# Designing a minibinder for glycine cleavage system H protein

The target is the lipoyl-binding domain of glycine cleavage system H protein from Nitratidesulfovibrio vulgaris.

Target sequence: EAVIGITQFAQEQLGDLTFVDLPAVGDTLATGQEMGSVESVKAASELYSPLAGTVSAVNDALSGAPELVNQSPYTDGWMVRVK

Starting binder sequence: SNVGRALMQRLESLIASQQEVAQIEDKSVANAMFERLDAELDETLMELLERGAATPAELEKYNISVRFQ

The predicted pose of the binder on its target:
Amino acid sequence: EAVIGITQFAQEQLGDLTFVDLPAVGDTLATGQEMGSVESVKAASELYSPLAGTVSAVNDALSGAPELVNQSPYTDGWMVRVK
Amino acid sequence: SNVGRALMQRLESLIASQQEVAQIEDKSVANAMFERLDAELDETLMELLERGAATPAELEKYNISVRFQ
Repeated sequence: EAVIGITQFAQEQLGDLTFVDLPAVGDTLATGQEMGSVESVKAASELYSPLAGTVSAVNDALSGAPELVNQSPYTDGWMVRVK
Repeated sequence: SNVGRALMQRLESLIASQQEVAQIEDKSVANAMFERLDAELDETLMELLERGAATPAELEKYNISVRFQ
């Protein structure tokens, strides 16, 4: 399974996140498809899937703790798993 | 500009490389390559923004990281 998130530079450009909107488990994604969004106090951004596949998991912790994306974008701040 | 266009083409190449790396069977090799791709993506995105050659909205689709578990 591939784990998808945003890069270190991306979280720096957005600033502290306040909201993360992710797809539902079971959604199918095409390459380049809009799959959700993130919002911070200063900006909002769409999320696009780099891979085609089916969403197998989403990081539920981000609804209560979106700052995990800022603190650990490659680990605890993961967003979507696609198979 | 020619430099801005070249940097955008570099982003497209890096995204295509993510898809190729995702096909690699050895997950530790693939993850090492994803880490390198993240760094190259971030450097290229930073240069585009610093030069004013692209807007953050134009770059949203290139901000994505991939890893295997």

All structures and effects on binding here are computed predictions, plausible but not measured.

## The second helix and the binder's strand

Which is predicted to bind more tightly, the L49V variant or the starting design? Neither; they look equivalent. Binder L49, in the second helix, rests against target F9, and the shorter valine still reaches that ring. New contacts elsewhere, from binder D42 to target Y74 and binder I64 to target Y48, bring no net gain. The baseline, meaning the best design so far, changes only when a step improves on it, so L49 stays.

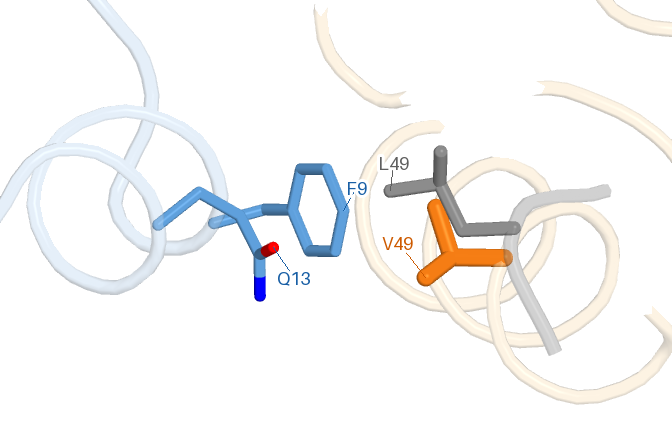
L49V beside target F9 and Q13, with the old side chain gray, the new one orange and target residues blue. Here and below, any dashes link polar atoms that lie close in one sampled model; the discussion ignores those that don't recur across predictions.

Does D38I outperform the baseline? No, it is predicted to underperform. Binder D38, also in the second helix, lies against target Y74. With isoleucine there, the binder cannot be placed reliably. A hydrophobic side chain might seem a natural partner for tyrosine, but this site may depend on aspartate's charge or polarity.

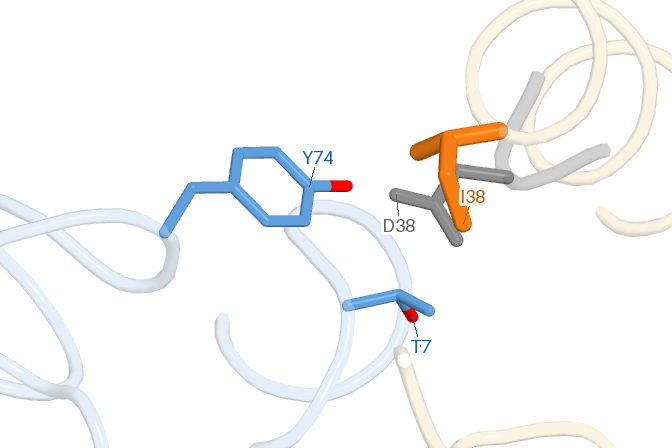
D38I with target T7 and Y74.

If you order the R67D variant, should you expect better or worse binding than the baseline? Worse; predicted binding drops. Binder R67 sits in the strand, pairing its backbone with target V3 while leaning on target Y74. The aspartate variant has no dependable modelled arrangement. Shortening the side chain and reversing its charge probably sacrifices arginine's fit against the aromatic ring.

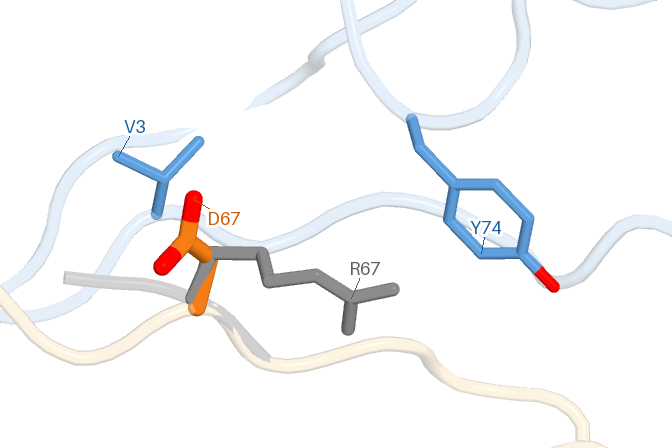
R67D with target V3 and Y74.

Is R67Y likely to harm binding? Yes, it is predicted to be harmful. Tyrosine keeps the backbone hydrogen bond to target V3, but settles against V3 instead of target Y74. Binder D38 also loses touch with Y74, and binder S65 loses its side-chain hydrogen bond to target G5. Backbone pairing alone seems insufficient at this position.

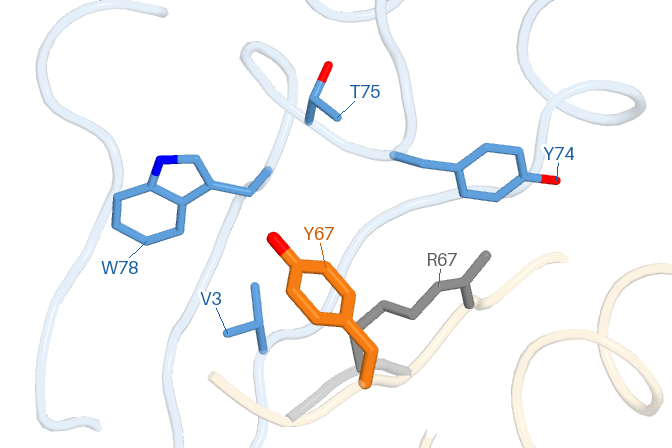
R67Y with target V3, Y74, T75 and W78.

## The first helix and the loop at target L51

What verdict does Q19L earn? Unfavourable; predicted binding goes down. Binder Q19, in the first helix, only grazes target T31, P50 and L51, and the leucine variant has no trustworthy placement. Such faint contacts do not explain the loss, though glutamine's ability to form hydrogen bonds may matter.

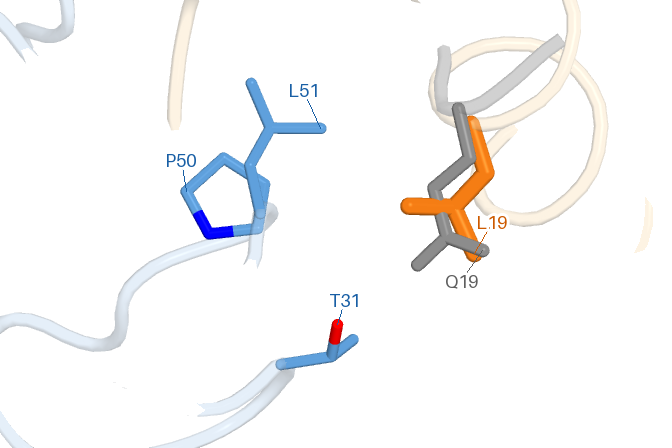
Q19L with target T31, P50 and L51.

How does A22V affect the thermodynamic favourability of binding? It is predicted to be essentially unaffected. Binder A22, in the same helix, touches target L51, and valine does likewise. There appears to be room for a slightly larger hydrophobic group but no reward for it, so alanine stays.

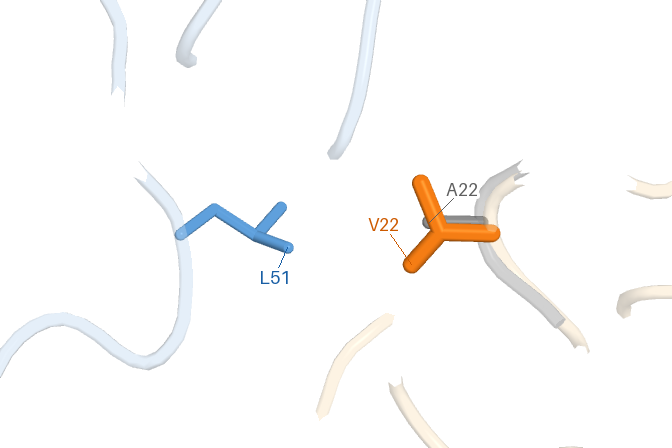
A22V with target L51.

Compare Q19F with the baseline: which should bind more tightly? The baseline, according to the prediction. Trading glutamine's light touch on target T31, P50 and L51 for an aromatic ring leaves the binder's position uncertain. Since leucine also fares worse, position 19 seems to prefer a polar side chain despite its hydrophobic neighbours.

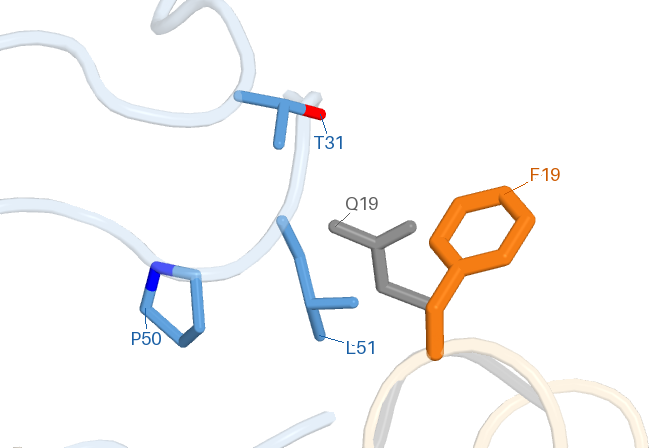
Q19F with target T31, P50 and L51.

## The strand's centre and the flanking helices

Does S65L beat the baseline at binding? No, it is predicted to fall far short. Binder S65, in the strand, hydrogen bonds to the backbone of target G5 through both its own backbone and its hydroxyl, and it touches target Y74. No reliable complex emerges with leucine, which lacks the hydroxyl and may be too bulky to let the strands meet.

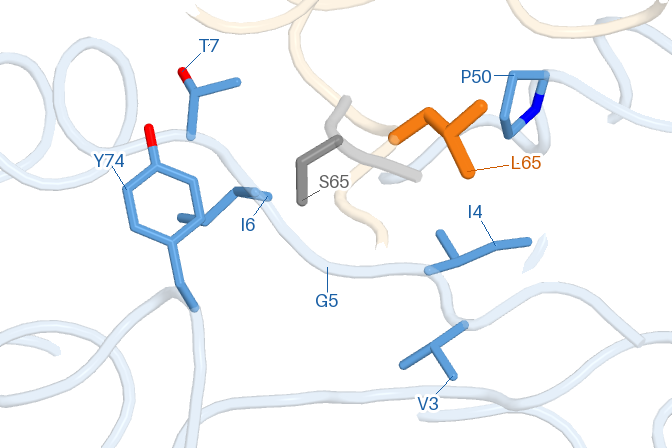
S65L with target V3, I4, G5, I6, T7, P50 and Y74.

Would ordering E60Q get you a better or worse binder? Neither; predicted binding is about the same. Binder E60, in the third helix, lies along target S45, E46 and Y48 and hydrogen bonds to the E46 backbone. Glutamine retains only the S45 contact. Meanwhile binder S65 gains contact with target T7, and binder D42 loses its hydrogen bond to the target F9 backbone. The charge at position 60 appears dispensable, but without a gain E60 stays.

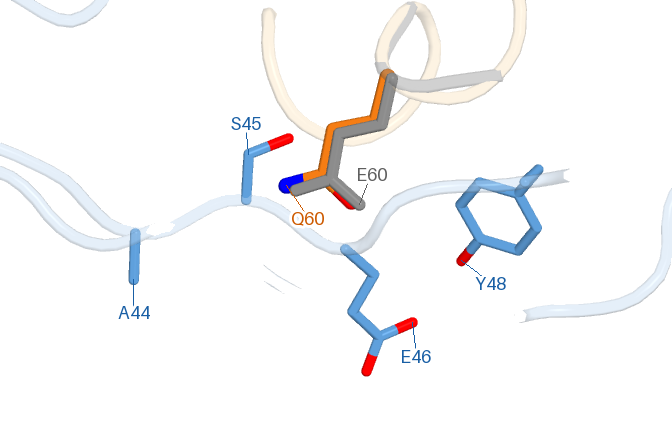
E60Q with target A44, S45, E46 and Y48.

Is M46R likely to harm binding? No, it is predicted to be beneficial. Binder M46, in the second helix, sits against target F9, and arginine keeps that contact, so the contacts do not explain the gain. One possibility is that a charged tip suits this spot near target E12 better than methionine's long hydrophobic chain. M46R joins the baseline.

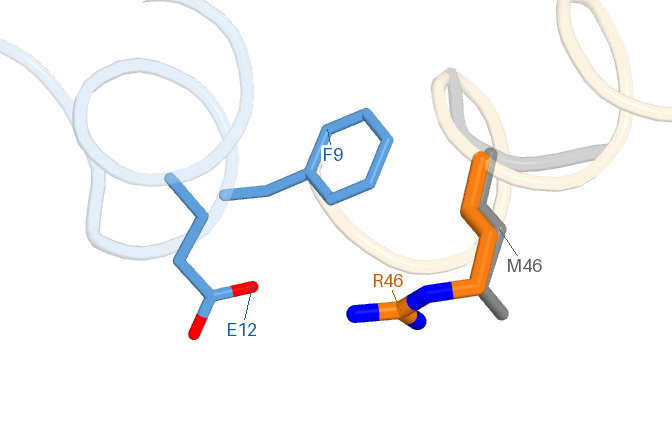
M46R with target F9 and E12.

## The strand's end and the patch around target Y74

What is the verdict on F68W? Neutral; predicted binding is flat. Binder F68, near the end of the strand, lies against target E1 and A2, as does tryptophan. Binder Q69 gains a backbone hydrogen bond with target E1, yet exchanging one aromatic ring system for another brings no overall advantage. The substitution is not kept.

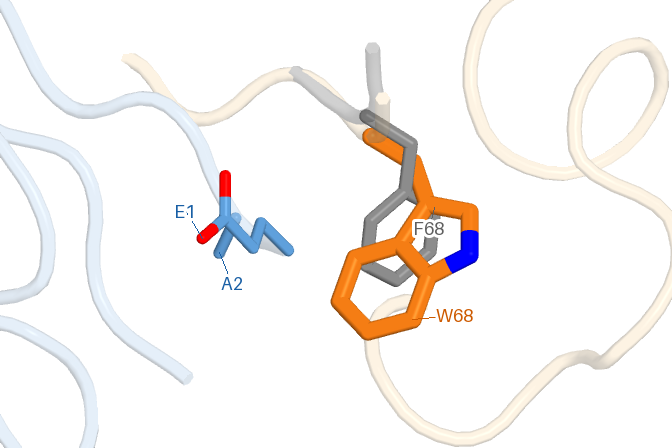
F68W with target E1 and A2.

What does D38A do to the thermodynamic favourability of binding? It goes down sharply in the prediction. Alanine still touches target Y74, but binder D42 no longer nestles against target T7, and the binder S65 hydroxyl loses its bond to target G5. A new salt bridge from binder R46 to target E12 does not compensate. With both isoleucine and alanine faring poorly, aspartate may be helping to organize the surrounding polar contacts.

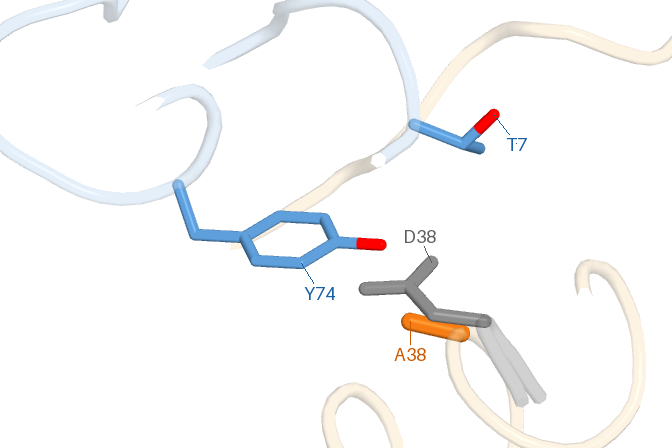
D38A with target T7 and Y74.

With M46R now in place, which binds more tightly, the S65L variant or the baseline? The baseline is predicted to, by a wide margin. Serine's hydrogen bonds to target G5 and contact with target Y74 again give way to an unresolved placement. The gain in the second helix apparently cannot offset a poor fit in the strand.

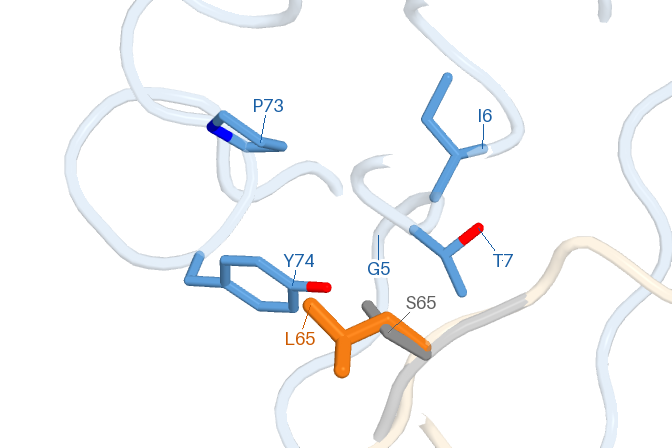
S65L with target G5, I6, T7, P73 and Y74.

Does F68L outperform the baseline? Yes, its predicted binding is far better. Where phenylalanine touches target E1 and A2, leucine touches only A2, and binder Q69 gains a backbone hydrogen bond with E1. That extends the strand pairing, but tryptophan produces the same bond without benefit, so it cannot be the whole explanation. Removing a bulky ring may let the strand's end settle more comfortably. The baseline becomes M46R+F68L.

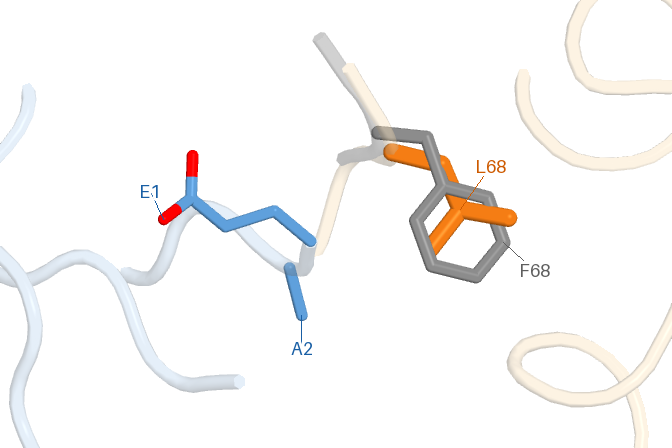
F68L with target E1 and A2.

If you order L68K, should you expect better or worse binding than this new baseline? Neither; the prediction is about the same. Lysine gives up leucine's contact with target A2 and only brushes target E1, while binder Q69 gains contact with target R81. This suggests that being rid of the aromatic ring matters more than leucine's own packing. L68 stays.

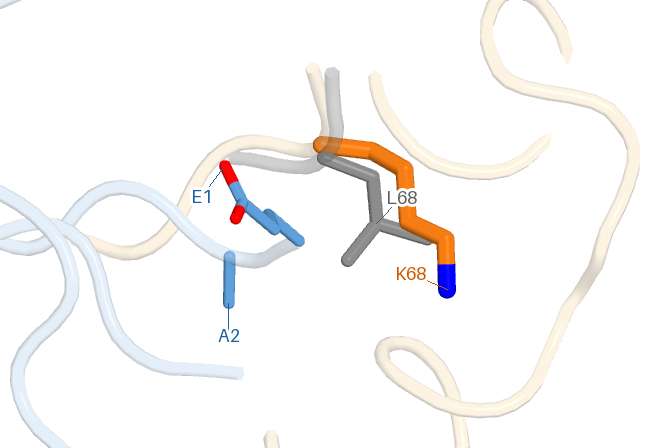
L68K with target E1 and A2.

## The surfaces around target F9 and Y48

Is R46A likely to harm binding? No, it is predicted to be neutral. Alanine touches target F9 just as arginine does. Neither length nor positive charge seems necessary in this baseline, so the earlier gain may owe more to removing methionine than to adding arginine. R46 is retained.

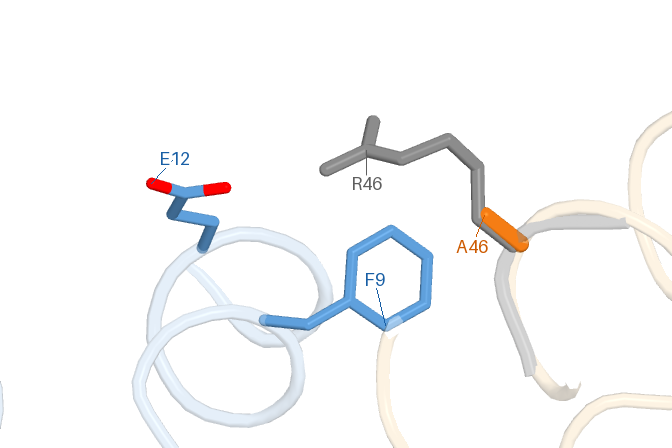
R46A with target F9 and E12.

What verdict would you give E60Y? Strongly unfavourable; predicted binding falls steeply. In this baseline, binder E60 contacts target S45 and E46 and bonds to the E46 backbone. Tyrosine leaves E46 and lies against target Q13, L14, A43 and S45. Binder D42 loses its bond to the target F9 backbone, and binder L49 parts from target Q13. Glutamine sheds the same hydrogen bonds harmlessly, so the likelier cause is the large ring displacing neighbouring parts of the interface.

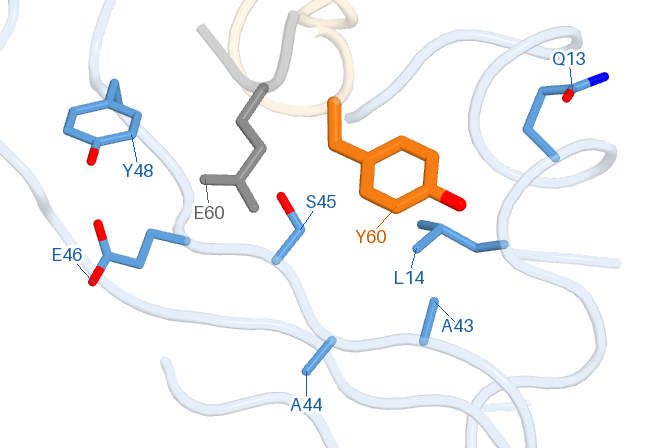
E60Y with target Q13, L14, A43, A44, S45, E46 and Y48.

How does I64S change the thermodynamic favourability of binding? It is predicted to go up. Binder I64, at the start of the strand, rests on target P50. Serine keeps that contact and adds a hydrogen bond to the backbone of target Y48. Binder D38 also gains contact with target T7, and binder V66 with target L51. A small hydroxyl-bearing side chain plausibly satisfies a backbone group that isoleucine cannot, while letting the binder sit closer. I64S is carried forward.

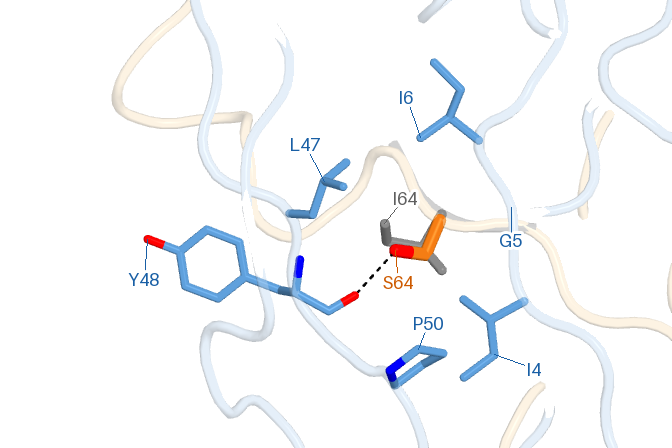
I64S with target I4, G5, I6, L47, Y48 and P50.

## The whole interface

The best design overall is M46R+I64S+F68L. It is predicted to bind far better than the start, and its interface is modelled with confidence.

Final binder sequence: SNVGRALMQRLESLIASQQEVAQIEDKSVANAMFERLDAELDETLRELLERGAATPAELEKYNSSVRLQ

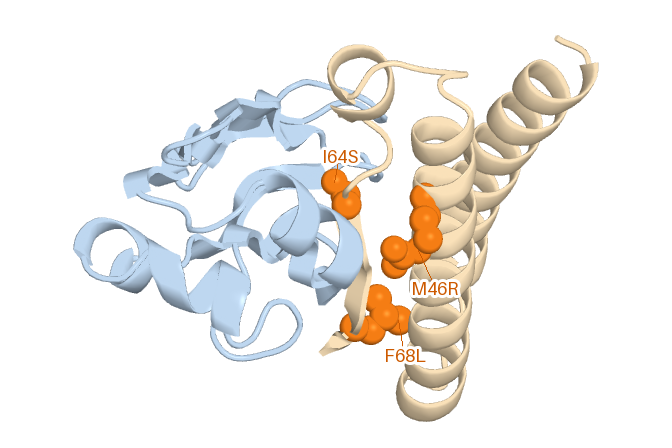
The final complex, with the target pale blue, the binder pale orange and the side chains of M46R+I64S+F68L as orange spheres.

The predictions favour a binder that lays a strand alongside the target's first strand. Binder N63, S65, R67 and Q69 pair through their backbones with target T7, G5, V3 and E1, respectively. Along this stretch, serines at binder positions 64 and 65 supply small side chains that bond to the target backbone, and arginine at 67 reaches target Y74. Position 68 does best without an aromatic ring, with leucine and lysine performing alike.

On the helices, the predictions favour aspartate at binder position 38, beside target T7 and Y74, and glutamine at 19, which in the final model bonds to the backbone of target P50. Binder D42, L45, R46 and L49 surround target F9, although positions 42 and 45 are not varied in these steps. Several binder positions allow a choice: alanine or valine at 22, arginine or alanine at 46, leucine or valine at 49, and glutamate or glutamine at 60.

The predictions weigh most heavily against leucine at binder position 65, alanine at 38, tyrosine at 60 and aromatic rings at 68. They also disfavour hydrophobic replacements at 19, isoleucine at 38 or 64, methionine at 46, and aspartate or tyrosine at 67. Overall, this target appears to reward close strand pairing and well-placed polar groups more than added hydrophobic bulk.